Designing a minibinder against 5-formyltetrahydrofolate cyclo-ligase

A tryptophan on a loop is the landmark of this site on 5-formyltetrahydrofolate cyclo-ligase from Flavobacteriales. Around it lie hydrophobic side chains and several lysines. Every structure and outcome here is computed, and none comes from a binding measurement.

Target sequence: MKKNVRKEYLAKRKQFTTTEINAWSLKIADIFLNSEFTQHQTFHVFLSMPKFNEVNTQYIIDELLRQGKDVVVPKMDGKQLLSCPYTNETKLVKNSWGIMEPESNQEVSPDKIDVVIVPMLISDAKGNRIGYGGGFYDRFLSSLDEKTKFVGVNFFESVKEDIPREEFDVLLDYLITPNDIYKFDK

Starting binder, 91 residues: MTLEEIVEVLKGLNEKESKEFLEKIKEKAKKEKEEVKKDKNLSEEERKKKVKSLQRMIDHIEIMEKLIKNLGDYEEVIEGLSKGMEGVRVY

Structure prediction before any mutation:
Amino acid sequence: MKKNVRKEYLAKRKQFTTTEINAWSLKIADIFLNSEFTQHQTFHVFLSMPKFNEVNTQYIIDELLRQGKDVVVPKMDGKQLLSCPYTNETKLVKNSWGIMEPESNQEVSPDKIDVVIVPMLISDAKGNRIGYGGGFYDRFLSSLDEKTKFVGVNFFESVKEDIPREEFDVLLDYLITPNDIYKFDK
Amino acid sequence: MTLEEIVEVLKGLNEKESKEFLEKIKEKAKKEKEEVKKDKNLSEEERKKKVKSLQRMIDHIEIMEKLIKNLGDYEEVIEGLSKGMEGVRVY
């Protein structure tokens, strides 16, 4: 069932043009950057890849860096995600899975991360999300301090139908779309 | 086996056969890892290197198992992996 939903939303994203993606991503960035989240210091933000038609996170990253915030980005280490410091000087390399990540293995302690920008394909009204199915973000988010805010970003509004929740799935606190920011009741 | 070699084998298999193949090579890698840990003919440095390499292979297999189980249509996943591992978003 989740597999069919992943297939559906991957197909929907494939239809978007680069122009649409960037325009919507700018709207998402504007909403995030005008929110209370920017009172915090340390942000985990995934590095988007254009070929997967993802939300372009570079707009958020660029402004956080300009504001003097600490940005960390994911790096794969086996089945885990490390949180590595990121600046405009960071050297990025492709890993075995074709994903860009910092060359350095330097990492920031999980307890220092205030806000995580969470990738996804789709969410429901309760804050359940469907990602790519590897469980990487569920494992990563479960390792973080209770204070940390989990902020999903997506082009699509949450669906009304309940997404089946697995035992170890971690709920979002917020969703930002090009239209608005939504807070989930937990 | 390299990640690319594994993908080449999976291209010729259906989903059930792929799950069976991946489990078989994963168990073989786990057994080899335990044998290497006990191998007194290897230096400590050689032993650590080989154990790390085998663990990386096990991790890659487990990631593939999850992608095949959860991500989209089996044939689309295998096609994506065939494009030099760049055709599938892992996380």

The binder meets the target mainly through helix 3, the loop after it and its C-terminal tail. Each candidate carries replacements in the parent, the best design so far, and is compared with it.

1. What does V88L do in the binder's tail? Prediction: it is harmless, and the parent stays. Valine only grazes target F52 and W97, and leucine does the same, so the extra carbon finds no evident use.

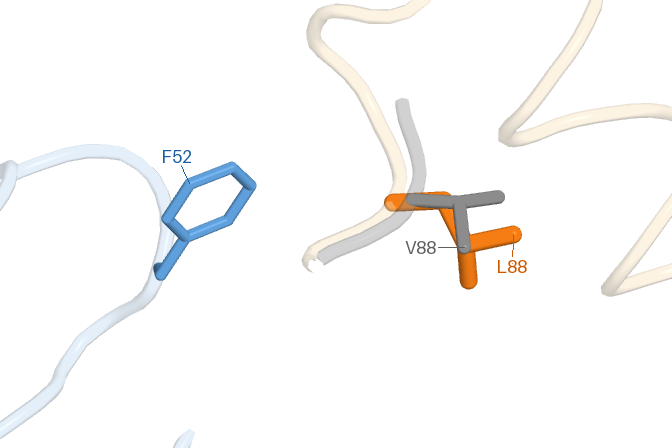
V88L beside target F52, with the old side chain gray, the new one orange and the target blue. Each close-up shows one of several predicted models, with close polar atoms joined by dashes; some don't hold up in repeat predictions, and the text doesn't count them.

2. How does L3E fare in helix 1? Prediction: the score is about level, so L3 remains. Leucine rests against target S96 and W97, whereas glutamate merely brushes S96. Binder L67 picks up packing on W97, perhaps offsetting this and other losses, including hydrogen bonds to target K3 and L47.

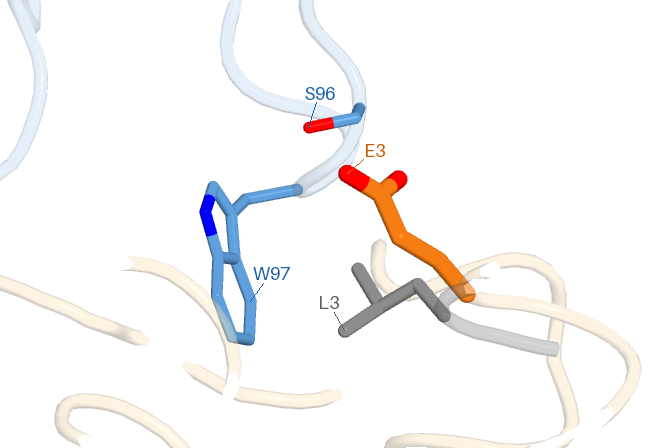
L3E with target S96 and W97.

3. What follows from I68K in helix 3? Prediction: the candidate is far inferior by the score and is dropped. I68 hydrogen-bonds to target K3 through its backbone, but with lysine the binder has no reliable placement. Lysine has the same backbone, so that bond does not explain the result. Isoleucine may support the binder's fold, or a positive charge may be unwelcome near K3.

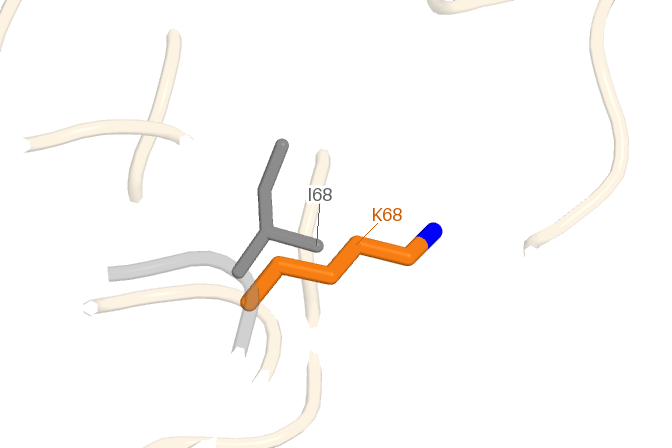
I68K, with the candidate overlaid on the parent's pose.

4. What happens with E45K in helix 3 and G80F in helix 4 together? Prediction: the calculation disfavors the pair, and the parent stands. Neither position holds a lasting target contact before or after. The contacts offer no explanation, and the charge reversal cannot be separated from the added bulk.

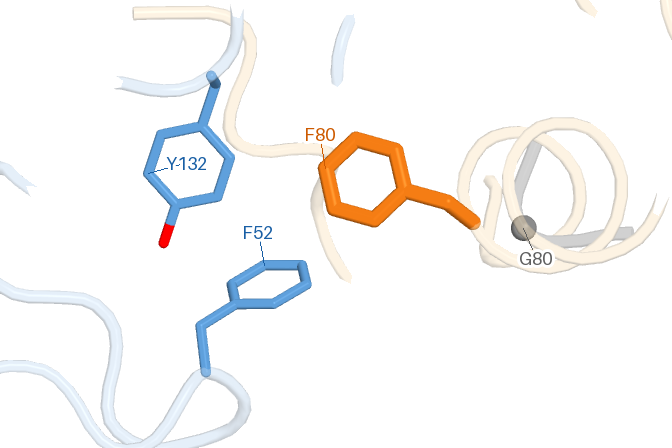
G80F with target F52 and Y132.

5. What about K69E in helix 3 with E76D in helix 4? Prediction: binding is stronger, and this becomes the parent. Position 69 grazes target K3 with either side chain, while position 76 gives up a faint touch on target K7. Binder L3 loses its packing on target W97, and binder K66 leaves target G134 and the like-charged R139. Less repulsion from this basic surface is a plausible reason, but neither replacement can be credited alone.

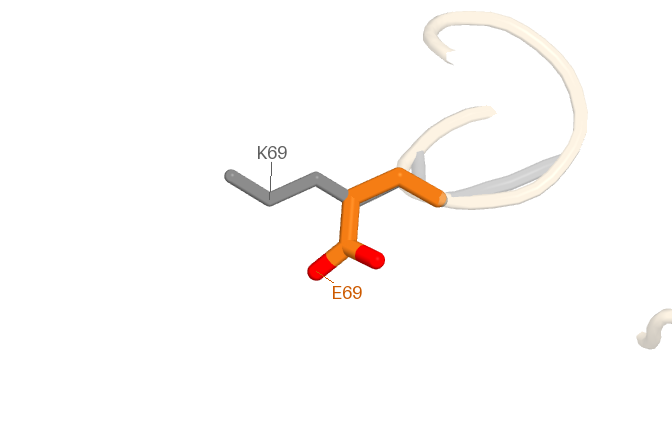
K69E in the binder's helix 3.

6. How does H60V fare in helix 3? Prediction: it is harmful and is discarded. Valine packs against target W97, as histidine does, but has no polar group to offer the ring. The salt bridge from binder E86 to target K51 also disappears, which may contribute.

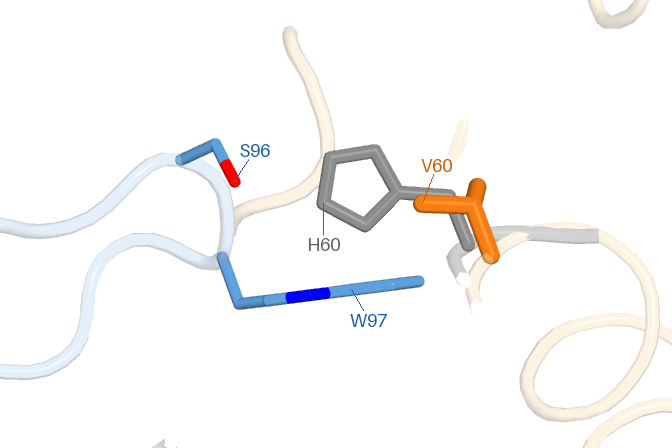
H60V with target S96 and W97.

7. What does N14S do in the loop after helix 1? Prediction: the calculation is indifferent, and N14 stays. Neither small polar residue engages the target. Packing appears from binder L3 to target S96 and W97 and from binder D59 to target K79, without a clear benefit.

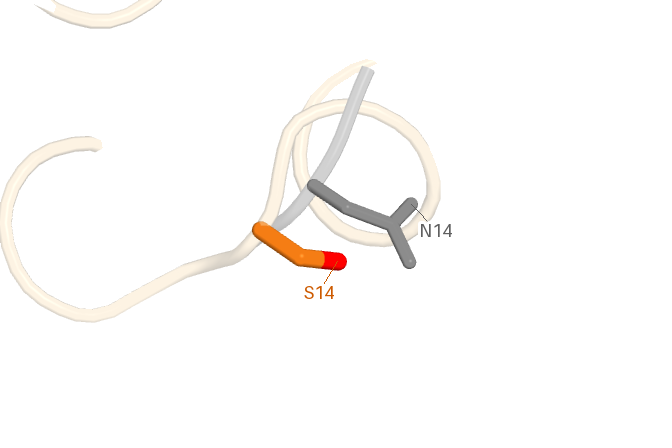
N14S in a binder loop.

8. What follows from Y91R at the binder's C-terminus? Prediction: binding is much weaker, so tyrosine stays. Y91 nestles among target P74, M76, L81, I99, F136 and Y137. With arginine, no dependable pose emerges, probably because this hydrophobic pocket is a costly place to bury a charge.

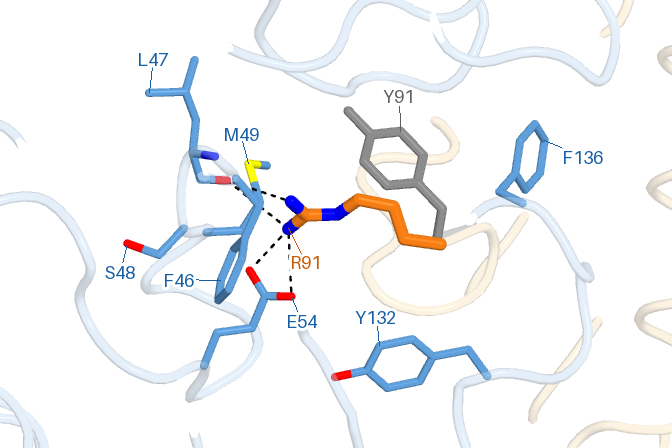
Y91R with target residues including F46, M49, E54, Y132 and F136.

9. How does Y91M fare at the same position? Prediction: it is inferior by the score, less severely than arginine, and is set aside. Methionine keeps the pocket contacts except target Y137, and binder R56 gains a hydrogen bond to target S96. A flexible hydrophobic chain apparently fits, but fills the space less well than an aromatic ring.

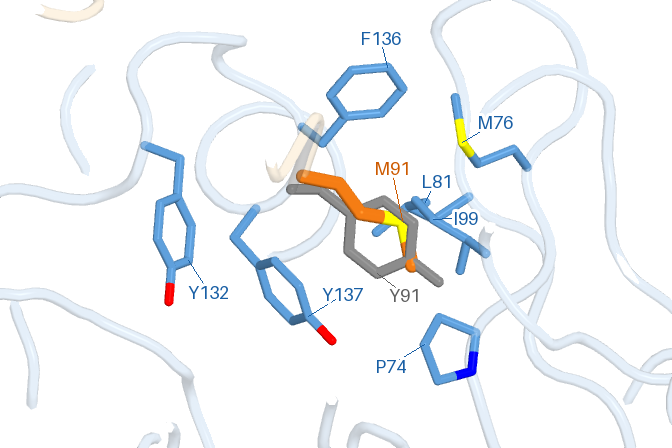
Y91M with target P74, M76, L81, I99, F136 and Y137.

10. What does H60D do in helix 3? Prediction: the calculation favors it, and it is carried forward. Aspartate keeps the packing on target W97 and adds a hydrogen bond, presumably accepted from the indole NH. Valine cannot make that bond, and histidine does not make it here, so a well-placed acceptor may be what counts. Binder L3 and D59 also gain packing, while binder E86 loses its contact with target G98.

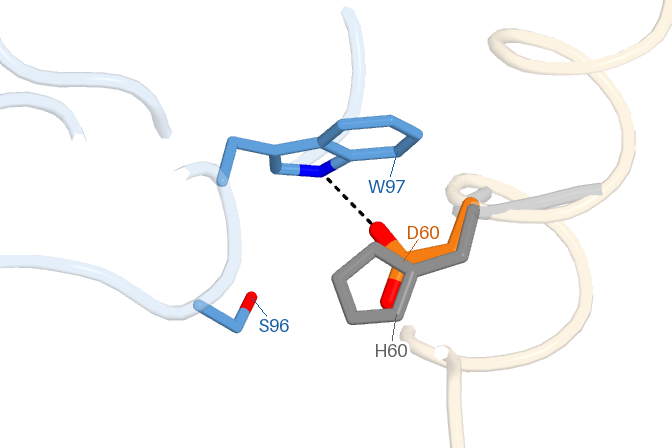
H60D with target S96 and W97.

11. What about D59Q, next door in helix 3? Prediction: binding is weaker, and D59 is retained. Aspartate lies against target G78 and K79, while glutamine keeps only G78. Although no salt bridge is seen from D59, its negative charge probably suits the neighboring lysine.

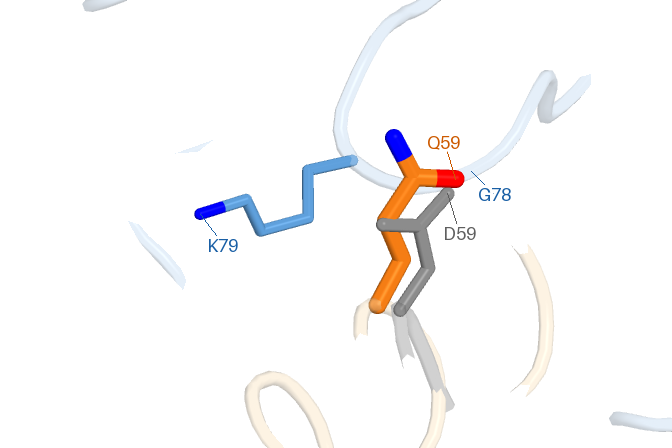
D59Q with target G78 and K79.

12. How does G84L fare at the start of the tail? Prediction: the candidate is superior by the score and becomes the parent. Glycine has no stable contact, whereas leucine packs on target W97 as binder L67 and M85 let go of it. The tail's backbone gains hydrogen bonds from M85 to target K94 and from V88 to W97, and its bond to target K51 passes from E86 to G87. Leucine may both cover the ring and steady the tail.

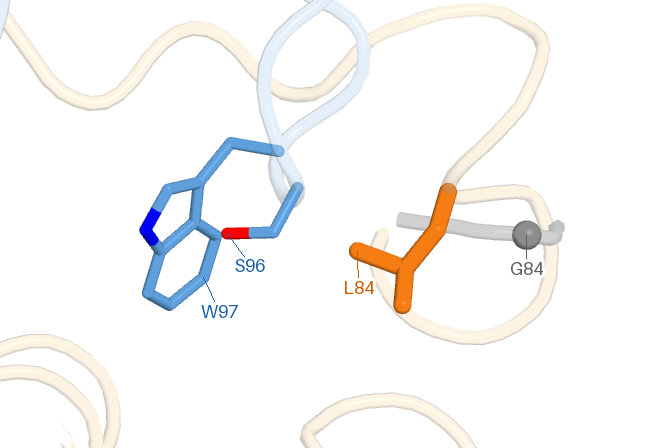
G84L with target S96 and W97.

13. What does M85L do in the tail? Prediction: the replacement is harmful, so methionine stays. Either residue bonds to target K94 through its backbone. Binder E86 gains a backbone hydrogen bond to target K51, while binder E69 loses one to target K3. This exchange does not clearly account for the outcome.

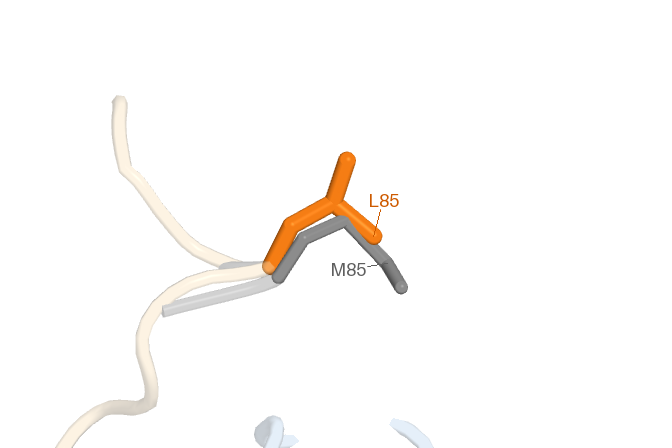
M85L in the binder's tail.

14. What happens when D73E, in the loop after helix 3, accompanies M85L? Prediction: the pair is strongly disfavored by the calculation and is dropped. E73 keeps the packing and salt bridge with target K7, and L85 trades its bond to target K94 for packing on W97. The pose shifts, and binder G87 and V88 lose their backbone bonds to target K51 and W97. M85L alone costs less, so the longer acid probably adds to the penalty, at least in this combination.

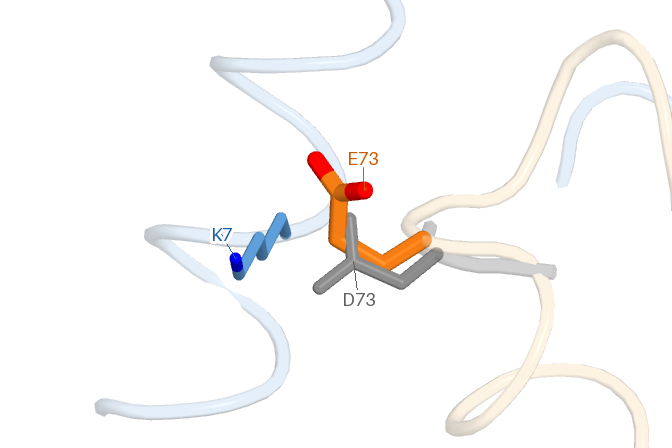
D73E with target K7.

15. How does V88L fare in the present parent? Prediction: binding is weaker, and valine is kept. V88 now both packs on target W97 and bonds to its backbone, and leucine preserves only the bond. Binder D60 loses its hydrogen bond to W97, as does binder E69 to target K3. A replacement tolerated in candidate 1 seems to fit poorly once the tail sits closer.

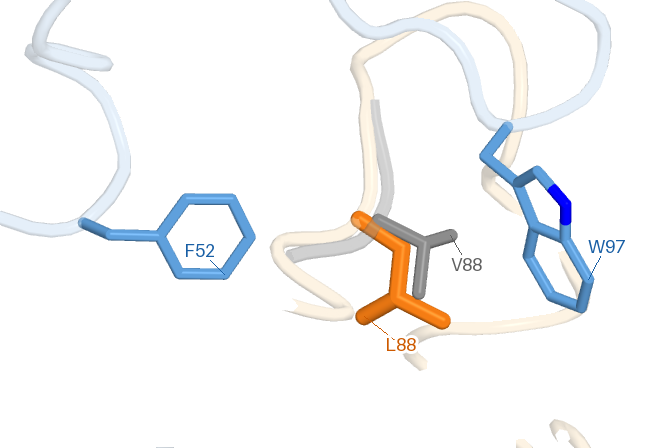
V88L with target F52 and W97.

16. What follows from R89Y in the tail? Prediction: it is very harmful and is not adopted. Arginine forms a salt bridge with target E54, hydrogen-bonds to the L47 backbone and lies against M49, F52 and Y132. Tyrosine holds none of these, the pose moves, and the tail loses backbone bonds to target K94 and W97. This spot appears to need arginine's reach and positive charge.

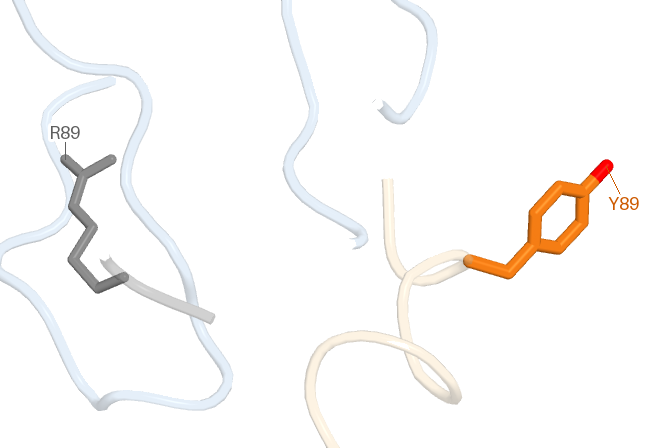
R89Y, with the parent binder overlaid on the candidate's pose.

17. What does I25L do in helix 2? Prediction: the score is essentially unchanged, and I25 remains. Neither residue has a persistent target contact, and these similar hydrophobic side chains probably serve the fold equally well.

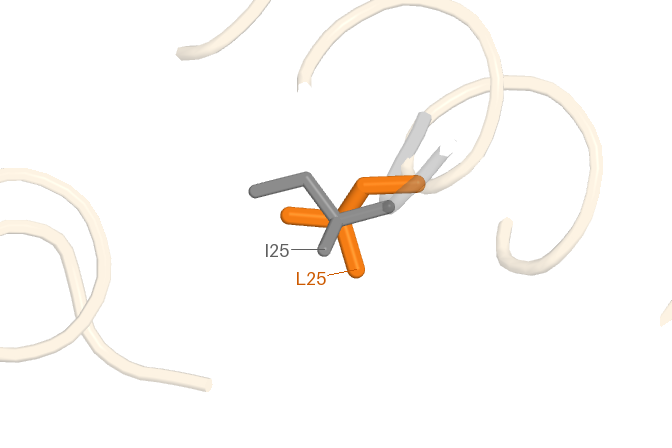
I25L in the binder's helix 2.

18. What about E35K, also in helix 2? Prediction: it is harmless but brings no gain, so the parent stands. Neither side chain engages the target, which may be why the charge reversal is tolerated. Binder V88 loses its packing on target W97 without an evident cost.

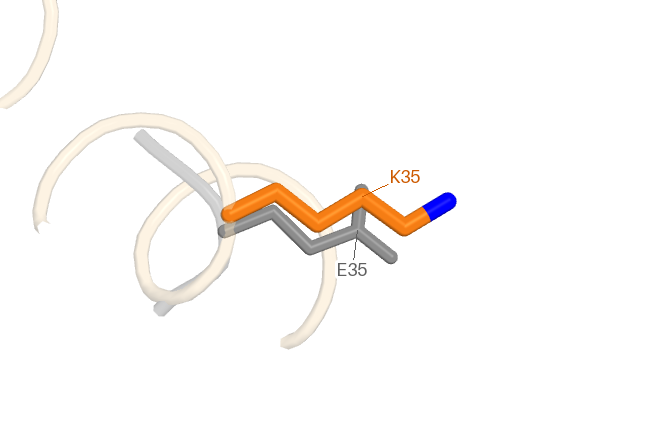
E35K in the binder's helix 2.

The best design is candidate 12, which carries H60D, K69E, E76D and G84L. It is far superior to the start by the score, and its interface is predicted with confidence.

Final sequence: MTLEEIVEVLKGLNEKESKEFLEKIKEKAKKEKEEVKKDKNLSEEERKKKVKSLQRMIDDIEIMEKLIENLGDYEDVIEGLSKLMEGVRVY

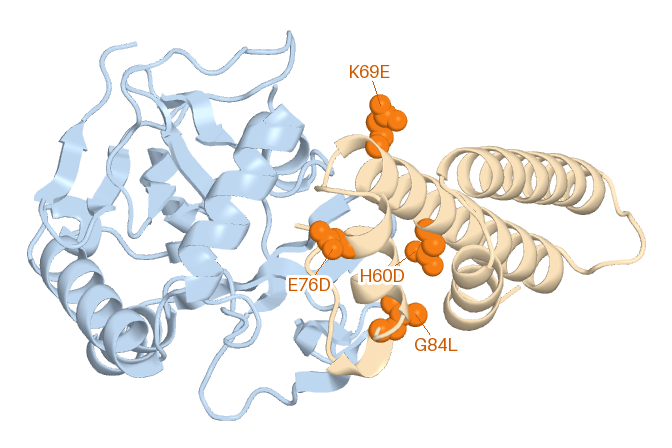
The final complex, with the target pale blue, the binder pale orange and side chains that differ from the start as orange spheres.

The predictions favor a binder that anchors its tail with an aromatic residue at 91, in the target's hydrophobic pocket, and an arginine at 89, against target E54. Around target W97 they favor aspartate at binder position 60 as a hydrogen-bond acceptor, leucine at 84 and a compact valine at 88. Binder I63, M64 and V90 also pack there, though they are untested.

Near the target's lysines, the favored design is acidic: D59 and E62 by K79, D73 by K7 and E86 by K51. Of these, only D59 is tested alone, and E69 and D76 are supported only as a pair.

The calculations argue most against arginine at 91, tyrosine at 89, lysine at 68 and D73E combined with M85L. They also disfavor methionine at 91, valine at 60, glutamine at 59, leucine at 85 and E45K with G80F, as well as leucine at 88 once the tail lies against W97. The replacements tried at binder positions 3, 14, 25 and 35 make little predicted difference.